An arginine on a helix of the target, pyridoxamine 5'-phosphate oxidase from Chloroflexota, stood out in a site otherwise rich in prolines, leucines and alanines. The binder was a nanobody (VHH). Every effect on binding described here, like every structure, was computed rather than measured.

Target sequence: MWSSARLTEYIQRRLLQEKIIWVATVRPNGAPHLTPVWFVWHADRLYICISPTSRKARNLASNPRVALSLEDGRNVVIVEGVAEPANSEERASVAALFLDKYDWDILTDTTYTLLLRIVPEKFMAWGDEAQAEQNKKEVDKR

Starting nanobody: EVQLVESGGGLVQAGGSLRLSCVASGITISGDPMAWYRQPPGNERDWVATIMDEGTTYADSVKGRFTVSRDNAKNTLYLQMNSLEPEDTATYYCWDWLNPIWGQGTLVTVSS

Structure prediction before any mutation:
Amino acid sequence: MWSSARLTEYIQRRLLQEKIIWVATVRPNGAPHLTPVWFVWHADRLYICISPTSRKARNLASNPRVALSLEDGRNVVIVEGVAEPANSEERASVAALFLDKYDWDILTDTTYTLLLRIVPEKFMAWGDEAQAEQNKKEVDKR
Amino acid sequence: EVQLVESGGGLVQAGGSLRLSCVASGITISGDPMAWYRQPPGNERDWVATIMDEGTTYADSVKGRFTVSRDNAKNTLYLQMNSLEPEDTATYYCWDWLNPIWGQGTLVTVSS
């Protein structure tokens, strides 16, 4: 509870700022698969836009469980959750975020047509930056 | 045009059974990873079941009660729902992972 306001705010800033996240998925035979992706953070969900024919898409069709890690191994941010197809209604707003962050118009892309949202179940963060955020006095809760 | 059309929903008593169909047109679903999702009233869409060449998988809440299957000759995906509970009340959608569009869904209402 106490960590949700301060640590969540820190994690959200990192997810908004960072350009690459590594996505771990599980093959149908149980073997791991790990690849980097572009992503946006919006409305407490993490979005990726991938090829429907990619290994990660096939893995997620079989097992929607996913783990994600930002690149910095000293100031770690990990998200665990469940991937699902995004609703049609959110596609335009999410596309605006991809355009802003990456100059990438996912609405016109003919290769990366599968928009997925990842519903977080657990956040983990550690390192000097996370510790500094936890040491600050809480101003309000979110 | 690519379409997935769900049908077979309706009102059913708790403990009953219902079979949903999803007919595809404009694409061939044979070999595609296919799934069923459901959206309970006032809630987000939840995964129900997946069928792909590697096998079938089910959400814990439906294991043993629901069976996903397909008939490639009819280009149709099925969801057999047995031992229905009021918590199964939702609009049910089929999904083709290689053709990522949503249809209108079919409403299932399970009364106690």

Numbering is sequential along each chain and follows no antibody scheme. At the start, the binder's CDR2 lay against that arginine, Arg58, and the target's nearby Ala61 and Ser62. CDR3 covered a patch that included target Pro52, Pro85 and Leu114, with framework residues also touching Pro85. Each design was made from, and compared with, the best one so far, called the reference.

## Design 1: P33Y+L98M

Binder Pro33, in CDR1, only grazed target Arg58 and Ala61, while Leu98, in CDR3, rested on target Pro52 and Thr53. The predicted effect of changing both was negative. Tyr33 lay against Arg58 and Ala61 and hydrogen-bonded to the arginine, and Met98 kept only Pro52. Binder Met52 lost its contact with Arg58, and binder Glu54 with target Pro28, so the tyrosine may have crowded CDR2.

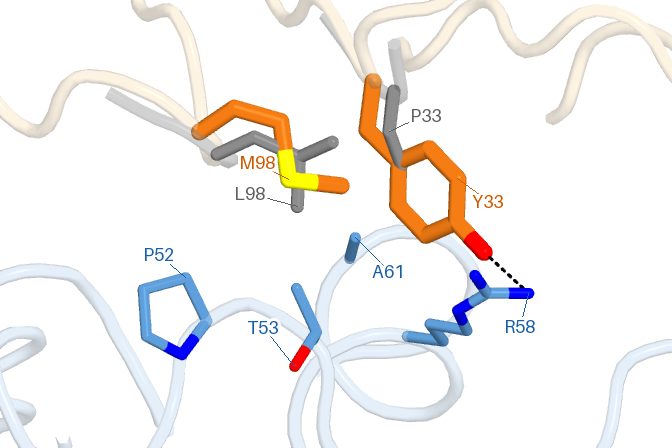
P33Y+L98M beside target Pro52, Thr53, Arg58 and Ala61, with old side chains gray, new ones orange and target residues blue. In every panel, a dashed line is a polar contact in that particular model; the text counts only contacts that most of the models share.

## Design 2: T50A+D53N

In CDR2, Thr50 sat against target Ala61 and hydrogen-bonded to its backbone, and Asp53 brushed target Arg58. This design was a far poorer predicted binder and could not be placed on the target with confidence. Alanine has no hydroxyl for that hydrogen bond, a plausible cause, although the loss of Asp53's charge may also have mattered.

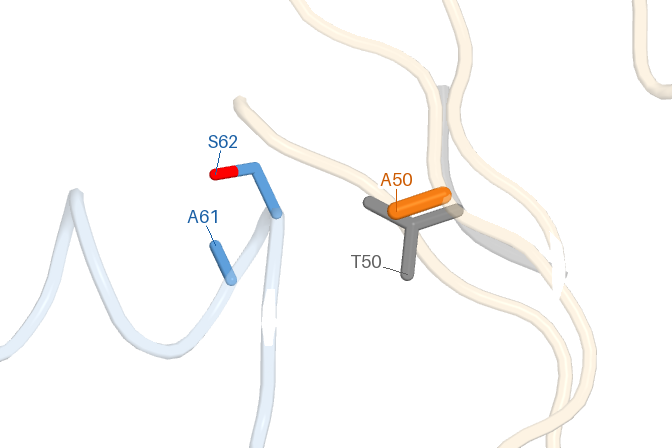
T50A beside target Ala61 and Ser62.

## Design 3: G31D+W97L

Gly31, in CDR1, had no lasting contact, whereas Trp97, in CDR3, spanned target Leu60, Ala61, Pro85, Leu114 and Leu116. The pair was predicted to strengthen binding, and this design became the reference.

Asp31 found no steady partner either, and Leu97 settled against target Ala57 and Arg58. Binder Trp47 gained a hydrogen bond to the backbone of Ala61, and both it and binder Thr50 now touched target Ser62. The smaller leucine may have let the nanobody sit closer to the helix, or the added negative charge may have suited the arginines there.

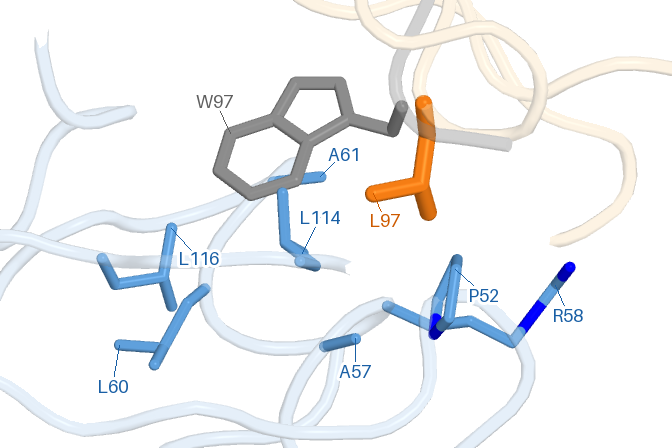
W97L among target Ala57, Arg58, Leu60, Ala61, Leu114 and Leu116.

## Design 4: W95V+L97S

In CDR3, Trp95 covered target Pro85 and Leu114, and Leu97 met target Ala57 and Arg58. The changes were predicted to be very harmful, and no reliable pose emerged. A small valine and a polar serine probably left too little nonpolar surface to cover this patch.

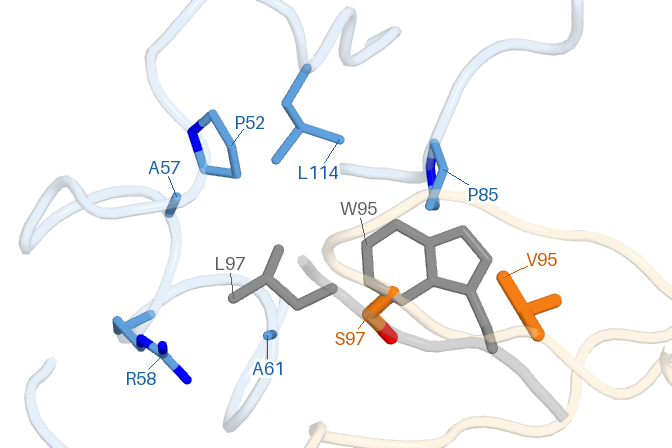
W95V+L97S near target Ala57, Arg58, Pro85 and Leu114.

## Design 5: D53G+L97I

In the reference, binder Asp53 formed a salt bridge with target Arg58, which Leu97 also touched, along with target Ala57. The predicted effect was strongly negative, and the binder's position became uncertain. Glycine removed a charge and isoleucine branches closer to the backbone than leucine, so either could have unsettled the fit around Arg58.

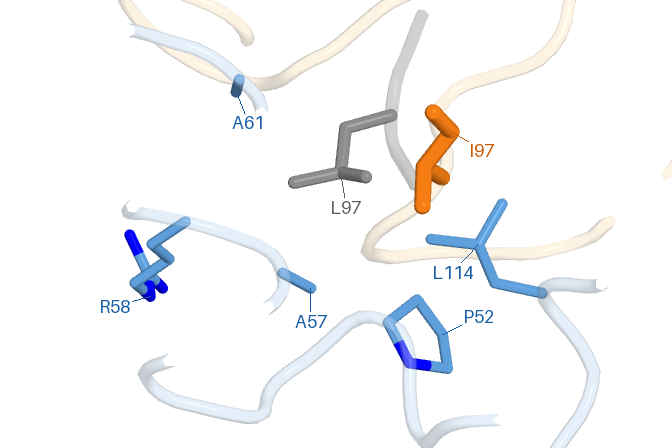
L97I near target Pro52, Ala57, Arg58, Ala61 and Leu114.

## Design 6: L97R+L98D

Charged residues replaced two CDR3 leucines, Leu97 on target Ala57 and Arg58 and Leu98 on target Pro52. Binding was predicted to weaken sharply, with no convincing complex. Burying charges against nonpolar residues is costly, and the new arginine may also have been repelled by Arg58.

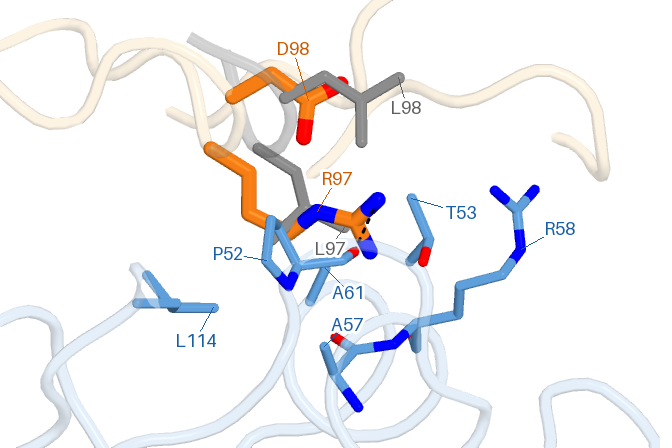
L97R+L98D near target Pro52, Thr53, Ala57 and Arg58.

## Design 7: L97I+L98F

The same leucines, lying on target Ala57, Arg58 and Pro52, were exchanged for other nonpolar residues. The result was a much poorer predicted binder. Ile97 touched target Pro52, Ala57 and Leu114 but left Arg58, Phe98 reached target Pro52 and Thr53, and binder Trp102 regained a hydrogen bond to the backbone of target Ala86. These contacts did not explain so large a decline.

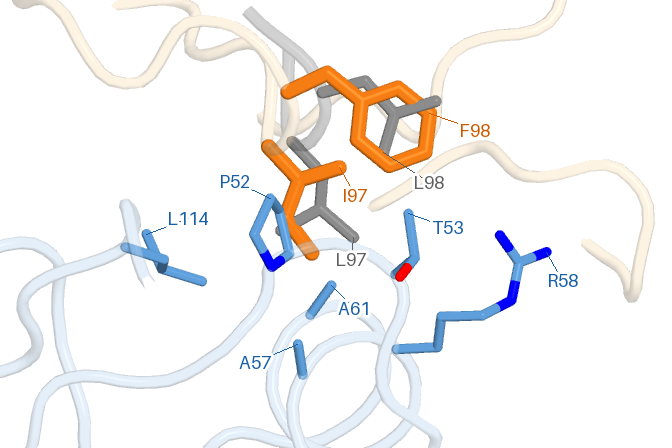
L97I+L98F near target Pro52, Thr53, Ala57, Arg58 and Leu114.

## Design 8: E54D+L97V

Glu54, in CDR2, lay on target Pro28 and formed salt bridges with target Arg55 and Arg58, while binder Leu97 met target Ala57 and Arg58. Shortening both was predicted to weaken binding greatly. No dependable pose was found. Each change kept its side chain's chemical character, which suggested that reach mattered at one or both positions.

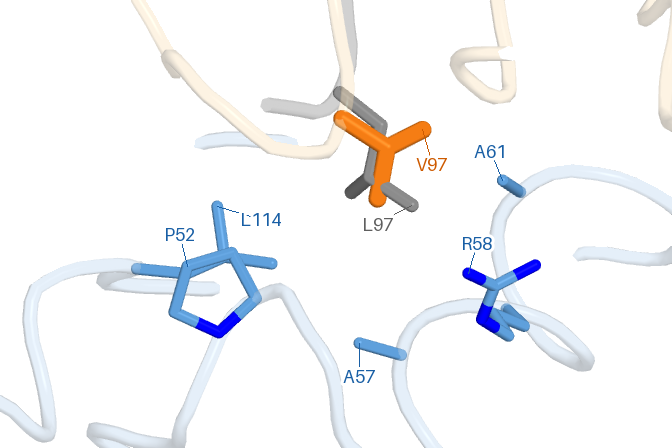
L97V near target Pro52, Ala57, Arg58, Ala61 and Leu114.

## Design 9: T50W

Binder Thr50 was tucked against target Ala61 and Ser62, hydrogen-bonded to the Ala61 backbone. This single change had a large negative predicted effect and left the binding mode unresolved. Tryptophan was probably too bulky for a spot so close to the helix, and it also lacked threonine's hydroxyl.

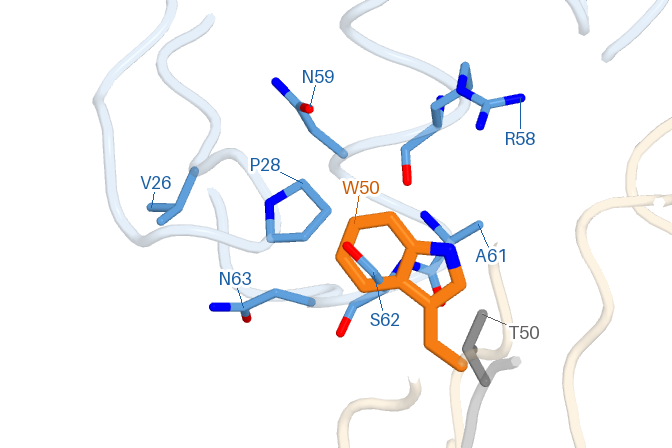
T50W laid onto the reference pose, near target Pro28, Arg58, Asn59, Ala61 and Ser62.

## Design 10: D53L+E54V

Both acidic CDR2 residues paired with target Arg58, and Glu54 also reached target Arg55 and Pro28. Making them nonpolar was predicted to be very harmful. The nanobody had no well-defined placement, likely because the loop no longer offered the arginines an opposite charge.

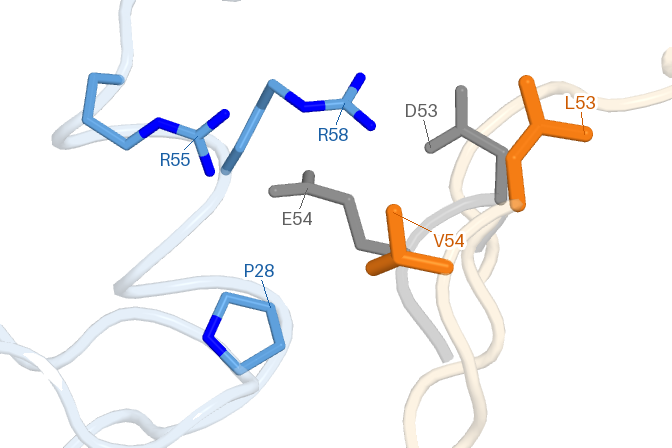
D53L+E54V laid onto the reference pose, near target Pro28, Arg55 and Arg58.

## Design 11: T57V+L98F

Thr57, in CDR2, touched target Ser62 and hydrogen-bonded to its backbone, and binder Leu98 rested on target Pro52. Predicted binding was far weaker. Val57 kept the contact without the hydrogen bond, and Phe98 covered target Pro52 and Thr53. Binder Trp102 regained its bond to target Ala86, but binder Thr50 left Ser62 and Asp53 lost its salt bridge to target Arg58. Those losses may have been responsible, though Phe98, shared with design 7, was also suspect.

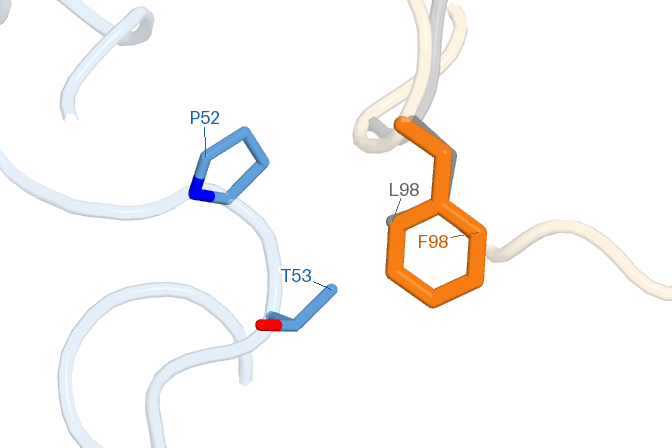
L98F beside target Pro52 and Thr53.

## Design 12: T57F+L97W

Binder Thr57, bonded to the backbone of target Ser62, became phenylalanine, and Leu97, on target Ala57 and Arg58, reverted to tryptophan. The predicted effect was positive, and the new reference differed from the start by G31D+T57F.

Phe57 lay across target Pro28 and Ser62, and Trp97 returned to target Leu60, Ala61, Leu114 and Leu116. Binder Met52 gained contacts with Ala61 and Ser62. Broader nonpolar packing apparently outweighed the loss of the binder's hydrogen bonds from Thr57 and Trp47 and of its Asp53 salt bridge, but neither change could be credited alone.

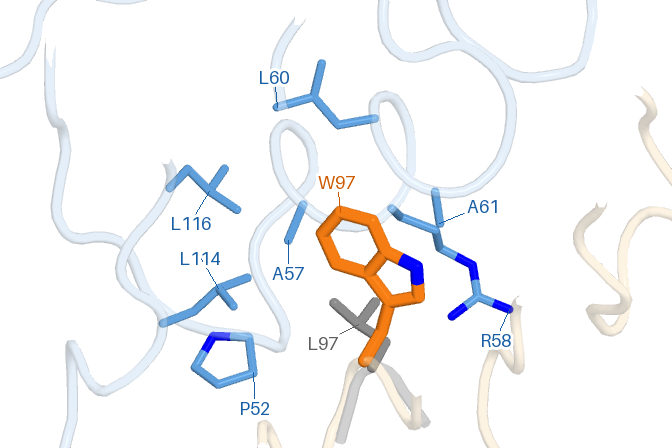
L97W among target Ala57, Arg58, Leu60, Ala61, Leu114 and Leu116.

## Design 13: W95F

In this reference, binder Trp95 leaned only on target Pro85. The smaller ring was predicted to be helpful, and the reference became G31D+T57F+W95F. Phe95 touched both Pro85 and target Leu114, binder Trp97 extended to Pro85, and binder Pro100 reached target Thr113. Phenylalanine probably gave CDR3 room to settle while keeping an aromatic face on the proline.

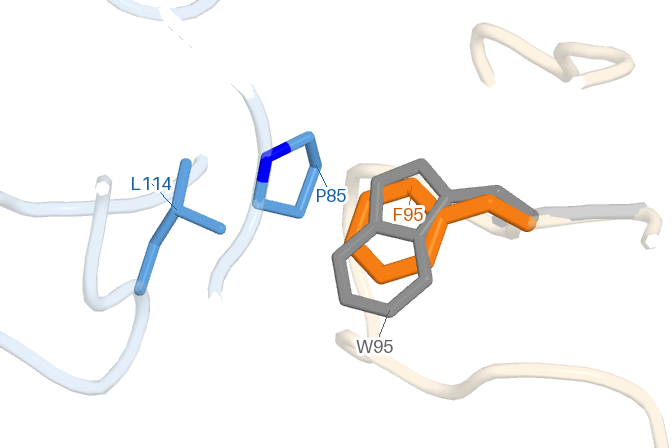
W95F beside target Pro85 and Leu114.

## Design 14: P33E

Binder Pro33 made only glancing contact with target Arg58 and Ala61. Glutamate there gave a far poorer predicted binder. Glu33 packed against Arg58 and formed a salt bridge with it, while binder Glu54 lost its packing on that arginine. Since tyrosine had also added contacts here in a poorer design, proline may have mattered for the shape of CDR1, or for leaving Arg58 to CDR2.

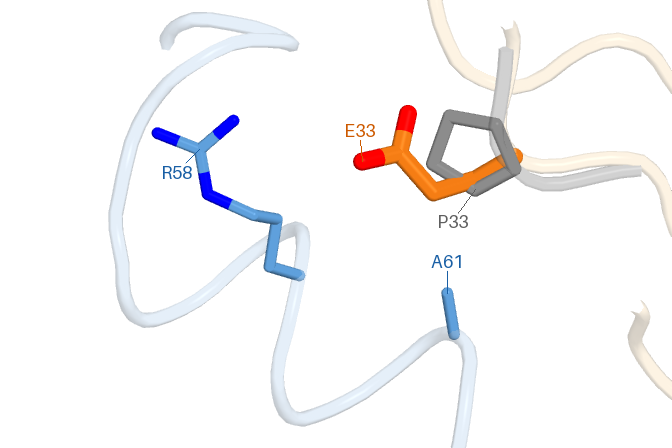
P33E beside target Arg58 and Ala61.

## Design 15: T50I+F95I

Binder Thr50 held target Ala61 through packing and a backbone hydrogen bond, and Phe95 covered target Pro85 and Leu114. Isoleucine at both positions was predicted to weaken binding. Ile50 still touched Ala61 but lost the bond, Ile95 scarcely reached Pro85, and binder Tyr37, Trp47 and Met52 each lost a contact. Binder Arg45 gained salt bridges with target Glu84 and Glu90, but came near the like charge of target Arg117. The missing hydroxyl and the missing ring could both have loosened the fit.

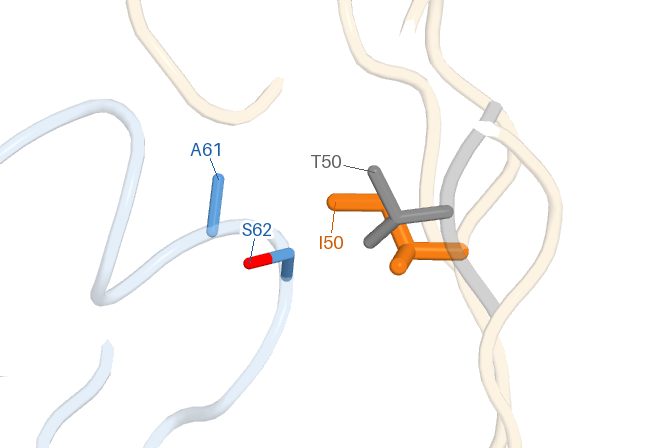
T50I beside target Ala61 and Ser62.

## Design 16: D53E+L98A

Binder Asp53 now only skimmed target Arg58, and Leu98 lay on target Pro52 and Thr53. The changes were predicted to be harmless but brought no gain, so the reference stayed. Glu53 remained marginal, Ala98 hardly reached Pro52, and binder Glu54 lost its packing on Arg58. Both changed positions seemed peripheral in this pose.

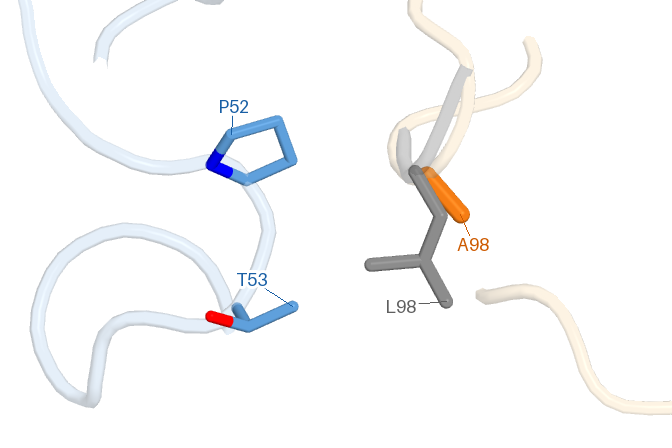
L98A beside target Pro52 and Thr53.

## Design 17: L98I

Binder Leu98, on target Pro52 and Thr53, was replaced by its isomer. The predicted effect was about neutral, and the change was not kept. Ile98 touched only Pro52, suggesting that the Thr53 contact contributed little.

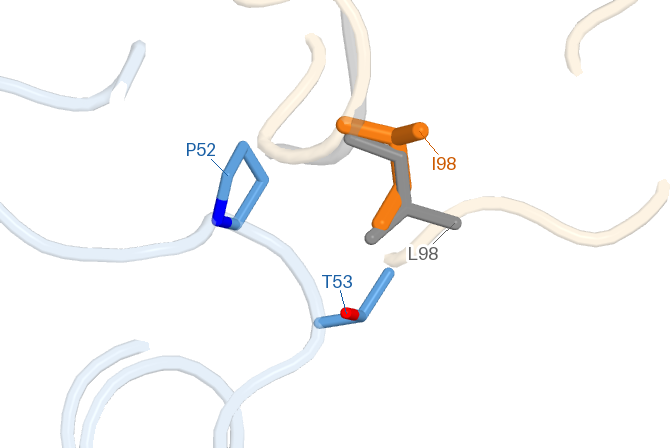
L98I beside target Pro52 and Thr53.

## Design 18: L98V

The same leucine, against target Pro52 and Thr53, was shortened to valine. Predicted binding was essentially unchanged, and the reference stood. Val98 just brushed Pro52, and binder Glu54 no longer packed against target Arg58. As with alanine, close packing at position 98 appeared dispensable.

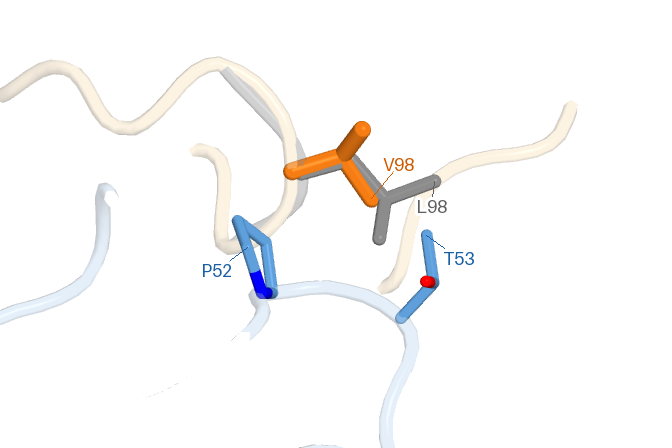
L98V beside target Pro52 and Thr53.

## What the predictions favored

The best design overall was design 13, which carried G31D+T57F+W95F. It was a far better predicted binder than the start, and its interface was modelled with confidence.

Final nanobody: EVQLVESGGGLVQAGGSLRLSCVASGITISDDPMAWYRQPPGNERDWVATIMDEGTFYADSVKGRFTVSRDNAKNTLYLQMNSLEPEDTATYYCFDWLNPIWGQGTLVTVSS

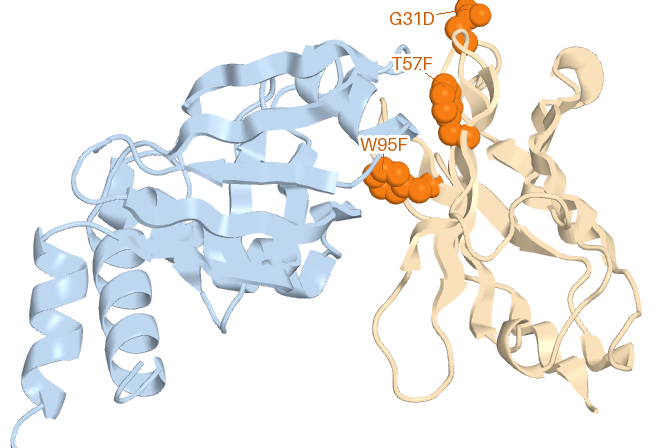
The whole final complex, with the target pale blue, the binder pale orange and the side chains changed by G31D+T57F+W95F as orange spheres.

The predictions favored aromatic cover for the target's nonpolar patch around Pro85, Leu114 and Leu116, supplied by binder Phe95 and Trp97 and flanked by Tyr37, Pro100 and Trp102. Alongside Trp97, phenylalanine suited position 95 better than tryptophan. Leucine was also workable at 97, with different contacts.

Along the target helix, they favored a small hydrogen-bonding threonine at binder position 50 for the backbone of target Ala61, and Met52 with an acidic Glu54 for target Arg58. An aromatic ring at binder position 57 spanned target Pro28 and Ser62, though its contribution, like that of Asp31, was never isolated. Binder Glu44 paired with target Arg45 and Arg117 and was never varied. Binder position 98 tolerated alanine, valine or isoleucine in place of leucine.

In the binder, the predictions argued most directly against tryptophan at 50 and glutamate in place of Pro33, despite the salt bridge it added. Paired changes also cautioned against removing the Thr50 hydroxyl or the acidic residues at 53 and 54, losing the ring at 95, placing small, beta-branched or charged residues at 97, and putting phenylalanine or aspartate at 98.